Engineer: A tyrosine sits between a leucine and a glycine in a loop of our target, a DUF1653 domain-containing protein. The binder is a nanobody, numbered sequentially along its chain rather than by an antibody scheme.

The target sequence is: MQQLQIGRVYRHFKGDYYLVEALAKDSESGEPCVIYRKLYGDGGLWVRPLAMFLSKVDREKYPDAEQEYRFALQDIPSAAGHE

The starting nanobody is: QVQLVETGGGLVQPGGSLRLSCTASGFTLNDHENRWVRQAPGKGLEWLSGIEPGSSTATYADSVKGRFTISRDNAKNTLYLQMNSLQPDDTAVYFCAAFRRTYKGGKKKKKIHDYWGQGTQVTVSS

Predicted complex (target, then binder):
């Protein structure tokens, strides 16, 4: 299982950036869901099943996608990493 | 050359106030979505506030609503975060960020160009 990293920024393969804020469970199904925030627009929250969040890009629909996974973990500079 | 630089952090007593500044070079903040986020010791990033391009409309996380105020001075190309009623839980490195969408390749795909500052330390000592 690819491990979700809470408190980290992910890039969606279509170019949008998101902050993963929590992992929660669906109260009816018990399935784990990712709670993530848009880093654009109104800063609203989204929810998606964990398995879907960690899934690969559908290459038949998106043959030109530049990343393998739908959401890719980003190496955002730390407080000490300014150059 | 593109740069965001945060200043104004420091040590403050509980209940105190600080104003953070974030000055952009190489691009115009007013053309971007502007954000403040923070990272407390040993924790992940937390979104705090945002202000929209060409607007004074602001949004806030519930944890800071009523205590923090985001603003932008377009003449100085500078984003501010006024922080009041600070508590030890507000101790963190504070980052500003700027985002702008473009559409790539003639397809209906969007790309966000992101710029992040280096962060400024805020310490609230009880």
């Amino acid at each position: 299982m690819q491990q979700l990293q809470i408190g980290r920024v992910y890039r969606h393969f279509k170019g949008d950036y998101y902050l993963v804020e929590a992992l929660a469970k669906d109260s009816e199904s018990g399935e784990p869901c990712v709670i993530y925030r848009k880093l654009y627009g109104d800063g609203g929250l989204w929810v998606r099943p964990l398995a879907m969040f960690l899934s690969k890009v559908d290459r038949e629909k998106y043959p030109d996608a530049e990343q393998e996974y739908r959401f890719a973990l980003q190496d955002i500079p730390s407080a000490a990493g300014h150059e | 050359q593109v740069q965001l630089v945060e200043t104004g952090g420091g040590l403050v007593q509980p209940g105190g106030s600080l104003r953070l500044s974030c000055t952009a070079s190489g691009f115009t903040l007013n053309d971007h979505e502007n954000r403040w986020v923070r990272q407390a010791p040993g924790k992940g990033l937390e979104w705090l506030s945002g202000i929209e391009p060409g607007s004074s409309t602001a949004t806030y996380a519930d944890s800071v609503k009523g205590r923090f105020t985001i603003s932008r001075d377009n003449a100085k190309n500078t984003l501010y975060l006024q922080m009041n009623s600070l508590q030890p839980d507000d101790t963190a490195v504070y980052f500003c960020a700027a985002f702008r969408r473009t559409y790539k390749g003639g397809k209906k795909k969007k790309k966000i160009h992101d710029y992040w500052g280096q962060g400024t330390q805020v310490t609230v000592s009880s």

Analyst: The structures and binding outcomes here are all computed predictions, with nothing measured. Each round mutates the parent, meaning the best design so far. The starting nanobody has no reliably predicted position on the target.

Engineer: Where does Lys109Gly, in CDR3, stand relative to the parent?

Analyst: Level with it in predicted binding. The mutation removes a long, positively charged side chain, and the glycine makes no consistent contact with the target. The parent stays.

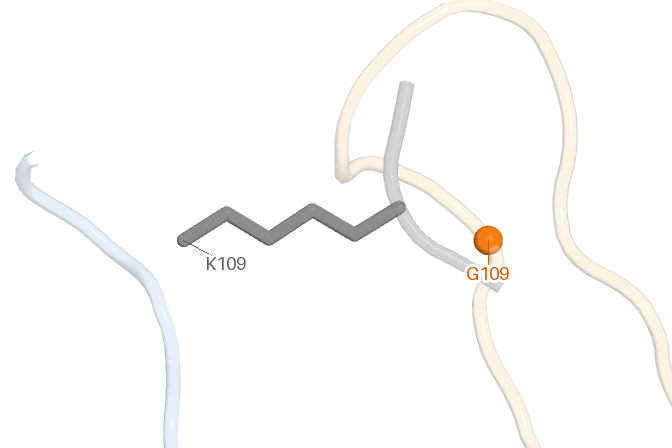
Lys109Gly, with the old binder overlaid on the new pose; close-ups show old side chains in gray, new ones in orange and target residues in blue, though none is near enough here. Each close-up shows one of several predicted models, with close polar atoms joined by dashes; the text goes by what most predictions agree on, which may be fewer bonds.

Engineer: What does Phe99Ile, also in CDR3, do to affinity?

Analyst: It lowers predicted affinity and is dropped. An aromatic ring gives way to a smaller, branched side chain, but neither design docks convincingly, so contacts cannot explain the loss.

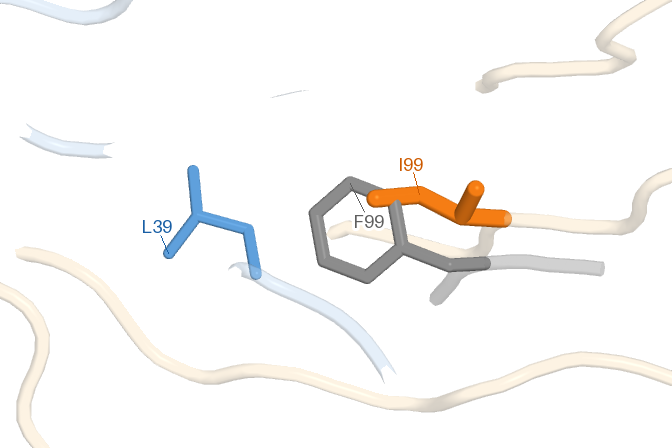
Phe99Ile beside target Leu39.

Engineer: Does binding survive the CDR3 pair Lys110Leu/Asp114Ala intact?

Analyst: Yes, it is predicted to be about the same. Two charged residues become nonpolar: Leu110 grazes target Lys14 and Asp16, while Ala114 rests against target Tyr17. Those contacts bring no net advantage, so the parent stays.

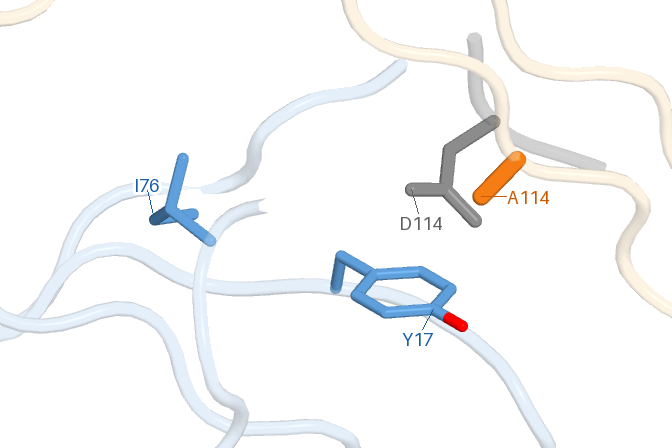
Asp114Ala with target Tyr17 and Ile76.

Engineer: Is Arg35Ser/Arg101Tyr an upgrade?

Analyst: No, it is a predicted downgrade. CDR1 and CDR3 each lose a positive charge. Without a dependable pose before or after, I cannot assign the loss to either mutation.

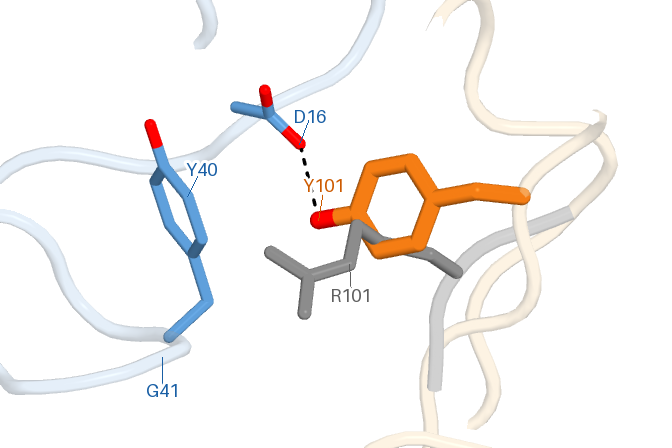
Arg101Tyr with target Asp16, Tyr40 and Gly41.

Engineer: Should I expect Thr59Lys/Lys107His to leave binding intact, or change it?

Analyst: Expect a change for the worse. CDR2 gains a lysine, and CDR3 trades one for a mostly neutral histidine. The docking remains too uncertain to say why that hurts, and the starting design is still the parent.

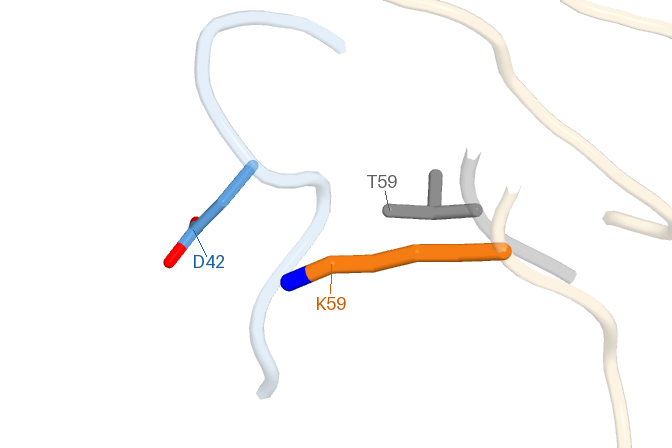
Thr59Lys beside target Asp42.

Engineer: What's the verdict on Asn30Gly/Glu33Asp, in CDR1?

Analyst: Favourable: predicted binding improves, and this becomes the parent. Asp33 lies against target Tyr40, the loop tyrosine, and hydrogen-bonds to the backbone of target Gly41. Gly30 has no lasting contact. The shorter acid may suit the distance to that backbone, but glycine could also help CDR1 bend into place, so the credit belongs to the pair.

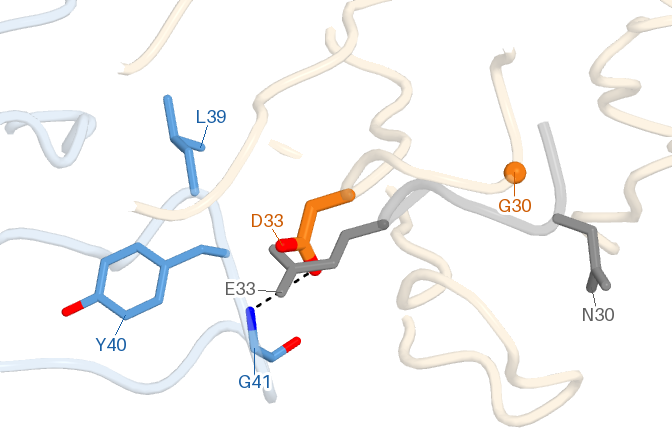
Asn30Gly/Glu33Asp with target Leu39, Tyr40 and Gly41.

Engineer: Where does Ile112Val/Asp114Leu, in CDR3, stand against that parent?

Analyst: Ahead in predicted binding, and both mutations carry forward. Val112 keeps isoleucine's contacts with target Gly15 and Tyr17. Leu114 gives up aspartate's hydrogen bond to that tyrosine but still leans on it.

Elsewhere, binder Lys110 gains a salt bridge to target Asp16 and contact with target Lys14, and binder Leu45 reaches target Pro77. Binder Thr59 and Trp116 let go of target Asp42 and Val9, respectively. The benefit may come from this wider adjustment.

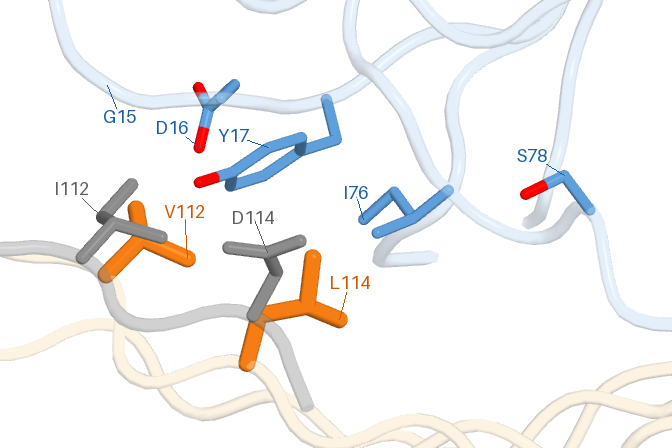
Ile112Val/Asp114Leu with target Gly15, Asp16, Tyr17, Ile76 and Ser78.

Engineer: What does Asp33Thr/Arg101Ser do to affinity?

Analyst: It lowers predicted affinity sharply. In the parent, Arg101 forms a salt bridge with target Asp16 and lies against target Tyr40, whereas serine only brushes the aspartate. Thr33 loses the hydrogen bond to target Gly41 and scarcely reaches the loop. Binder Arg35 also loses its hold on target Tyr40. Either mutation could be costly, and neither is kept.

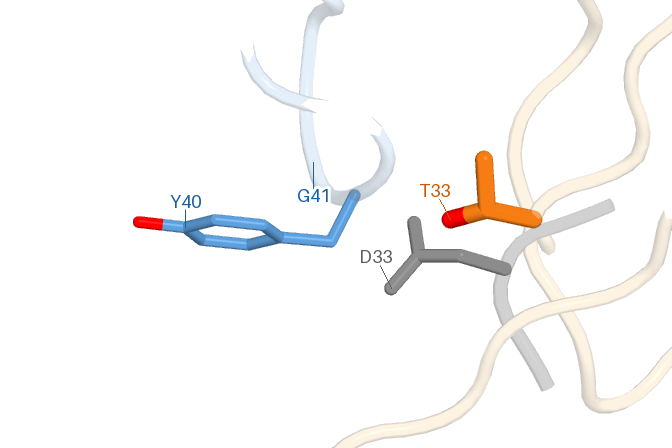
Asp33Thr with target Tyr40 and Gly41.

Engineer: Does binding survive Arg100Lys/Leu114Asp, in CDR3?

Analyst: Yes, modelled binding is about unchanged, and the parent stays. Neither basic residue at 100 engages the target consistently. Asp114 recovers its hydrogen bond to target Tyr17, which suggests that this tyrosine accepts a polar or a nonpolar neighbour, and that leucine alone may not explain the earlier gain.

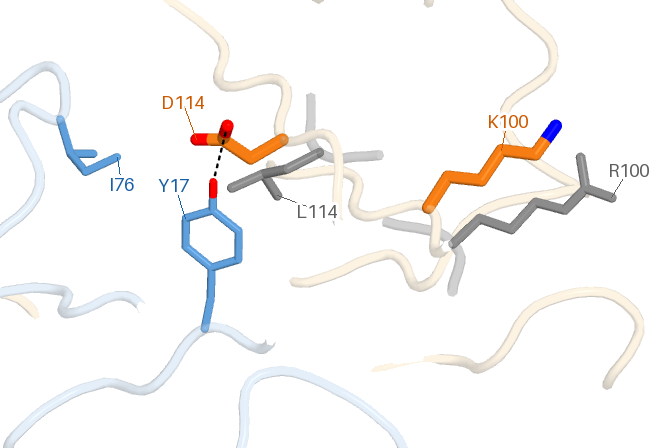
Arg100Lys/Leu114Asp with target Tyr17 and Ile76.

Engineer: Is Arg35Gly an upgrade?

Analyst: No, it is a sideways move in predicted binding and is not adopted. Arginine's hydrogen bonds to the backbone of target Tyr40 and Gly41 vanish, along with its packing against the tyrosine. But the nanobody shifts: its Trp47 meets target Leu39, its Thr59 meets target Asp42, and its Lys111 forms a salt bridge with target Glu66. These may compensate.

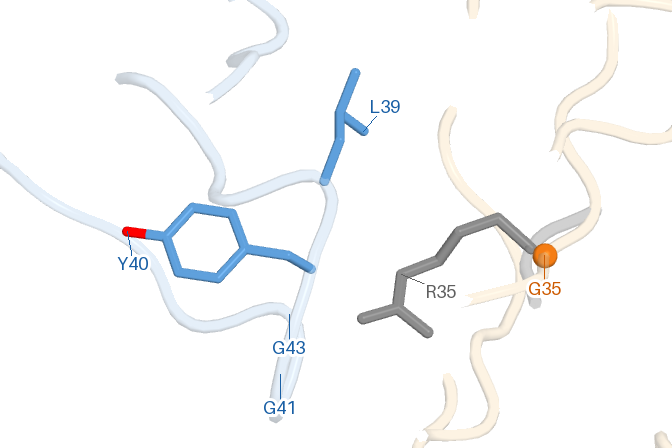
Arg35Gly with target Leu39, Tyr40, Gly41 and Gly43.

Engineer: Should I expect Arg35Tyr/Glu52Asp to change binding?

Analyst: Expect it to stay much the same, so the parent holds. Tyr35 hydrogen-bonds to the same backbone positions as arginine and sits against target Leu39 and Tyr40, so a positive charge seems unnecessary there. In CDR2, the shorter Asp52 loses glutamate's contact with target Gly41, at no evident net cost.

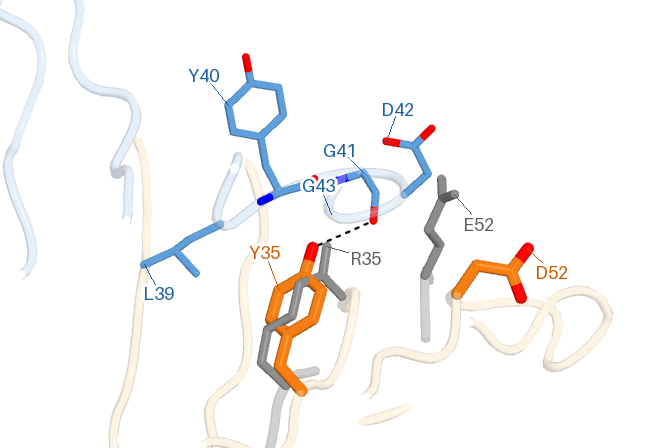
Arg35Tyr/Glu52Asp with the target loop from Leu39 to Gly43.

Engineer: What's the verdict on Thr59Lys alone?

Analyst: Neutral, with predicted binding unchanged. Lysine could in principle pair with target Asp42, but like threonine it only skims that residue. A nearby opposite charge does not guarantee a salt bridge. The parent keeps threonine.

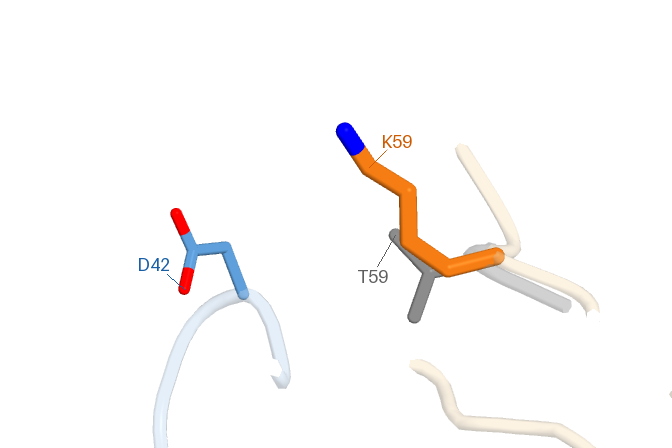
Thr59Lys beside target Asp42.

Engineer: Where does Asp33Tyr/Lys110Gly stand relative to the parent?

Analyst: Far behind in predicted binding. Tyr33 still meets target Tyr40 but lacks the hydrogen bond to target Gly41. Gly110 loses both the salt bridge to target Asp16 and the contact with target Lys14. The pose shifts, and binder Leu45 leaves target Leu19 and Pro77. Disturbing two polar attachments together probably outweighs the contacts gained elsewhere, though their shares cannot be separated.

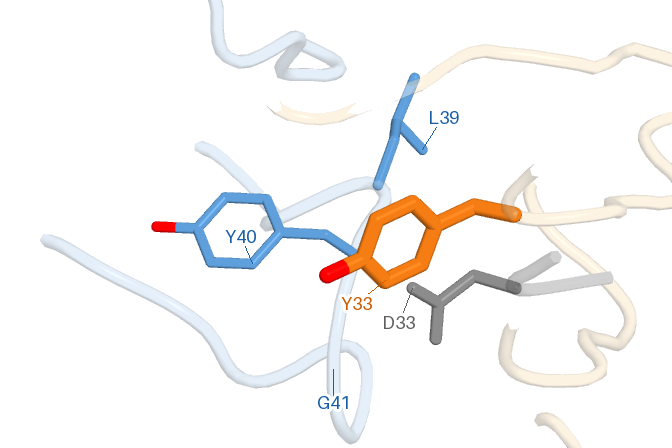
Asp33Tyr with target Leu39, Tyr40 and Gly41.

Engineer: What does Phe99Leu do to affinity?

Analyst: It leaves computed affinity about unchanged. Phenylalanine rests on target Leu39, while leucine contacts target Tyr17 instead. This looks like an even trade of nonpolar contacts, and it is not carried forward.

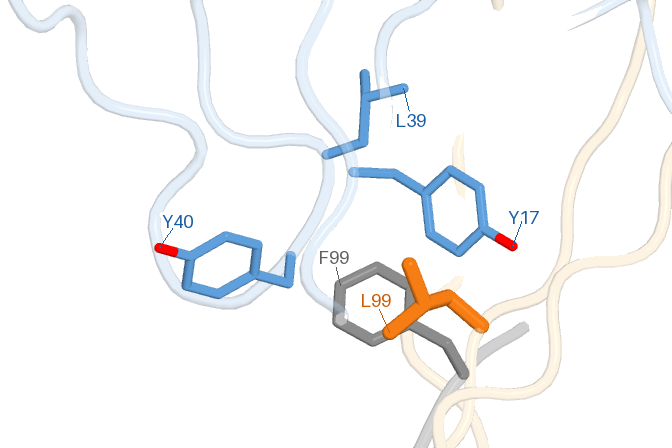
Phe99Leu with target Tyr17, Leu39 and Tyr40.

Engineer: Does binding survive Asp33Met/Thr59Lys intact?

Analyst: No, it is predicted to weaken. Met33 keeps contact with target Tyr40 but loses the bond to target Gly41, and binder Arg35 loses its bond to the tyrosine's backbone. Lys59 now rests against target Asp42. Since Thr59Lys alone is neutral on this parent, methionine is the likely cause: packing seems a poor substitute for aspartate's hydrogen bond.

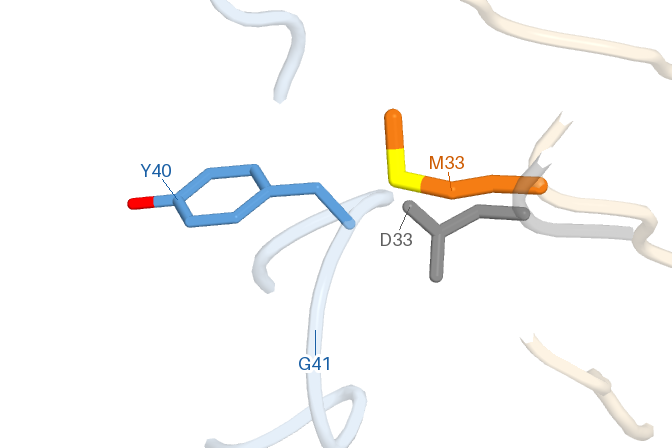
Asp33Met with target Tyr40 and Gly41.

Engineer: Is Thr59Lys/Arg101Tyr an upgrade?

Analyst: No, it is a large predicted downgrade. Tyr101 cannot form arginine's salt bridge with target Asp16 and hardly reaches target Tyr40. Lys59 only skims target Asp42, as in its neutral solo round. That points to Arg101, whose length and charge let it engage both an acid and an aromatic residue.

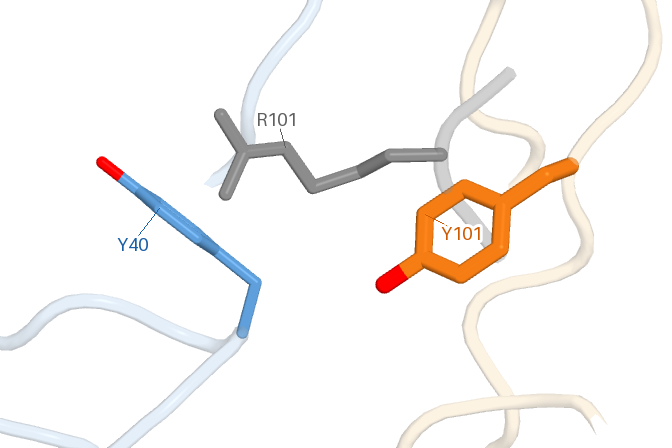
Arg101Tyr beside target Tyr40, with the old binder overlaid on the new pose.

Engineer: Should I expect Phe99Ile to change binding on the present parent?

Analyst: Expect a change for the better, and it becomes the parent. Isoleucine keeps the contact with target Leu39, and binder Trp116 regains target Val9. The compact side chain may let the surfaces settle together. The same mutation hurts the starting design, so its value apparently depends on the mutations adopted since.

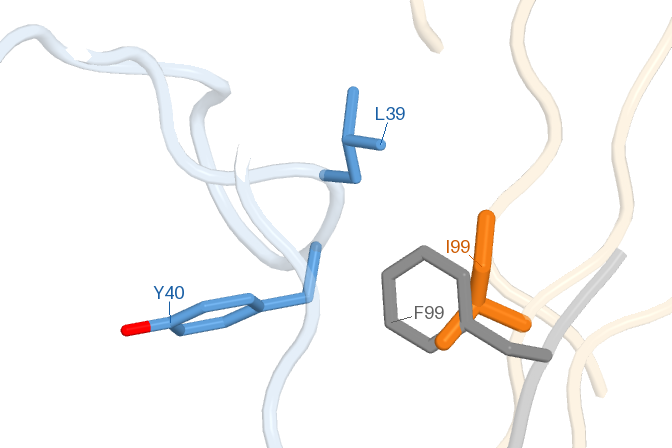
Phe99Ile with target Leu39 and Tyr40.

Engineer: What's the verdict on Ile99Leu/Leu114Tyr?

Analyst: Unfavourable, with much weaker predicted binding. Leu99 trades target Leu39 for Tyr17, while Tyr114 contacts that same tyrosine and target Ile76. Binder Arg35 picks up target Leu39, but binder Leu45 loses target Leu19. Giving up isoleucine probably costs something, and the added ring may crowd the interface, though the contacts do not clearly explain so large a drop.

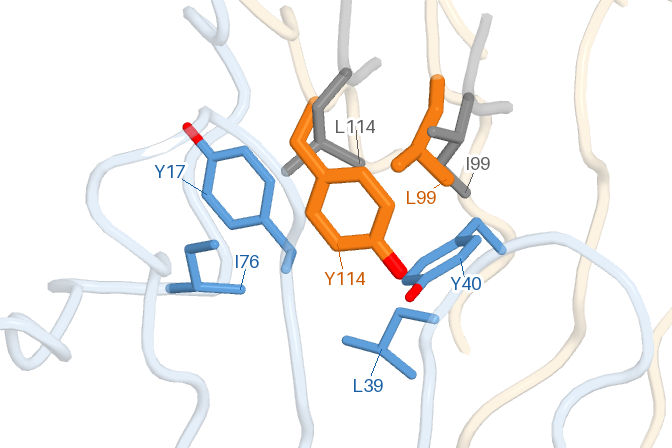
Ile99Leu/Leu114Tyr with target Tyr17, Leu39, Tyr40 and Ile76.

Engineer: Which design comes out best overall?

Analyst: The one carrying Asn30Gly/Glu33Asp/Phe99Ile/Ile112Val/Asp114Leu. It is predicted to bind far better than the start, with moderate confidence in the modelled interface.

Its sequence is: QVQLVETGGGLVQPGGSLRLSCTASGFTLGDHDNRWVRQAPGKGLEWLSGIEPGSSTATYADSVKGRFTISRDNAKNTLYLQMNSLQPDDTAVYFCAAIRRTYKGGKKKKKVHLYWGQGTQVTVSS

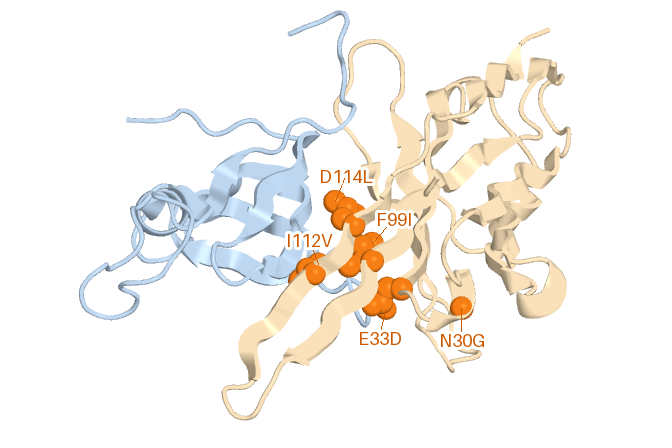
The whole complex, with the target in pale blue, the binder in pale orange and side chains that differ from the start as orange spheres.

Engineer: What does this target want from a binder?

Analyst: The predictions favour two polar anchors around target Tyr40. One is a short acid at binder position 33, hydrogen-bonded to the backbone of target Gly41. The other is arginine at binder position 101, paired with target Asp16. Binder Lys110 shares that aspartate, though its own contribution is never isolated.

Around these, they favour compact nonpolar side chains: binder Ile99 against target Leu39, and binder Val112 and Leu114 against target Tyr17. The framework extends the interface, with its Leu45, Phe95 and Trp116 together covering target Val9, Leu19, Ile76 and Pro77. There is latitude at binder positions 35, 52, 59 and 100, and aspartate appears acceptable at 114.

They argue against replacing the anchors, since every variant that gives up Asp33 or Arg101 fares worse, although each carries a second mutation. They also disfavour leucine at 99 combined with a bulky tyrosine at 114. Finally, they caution against dismissing a packing residue such as Ile99 before the binder has a settled pose.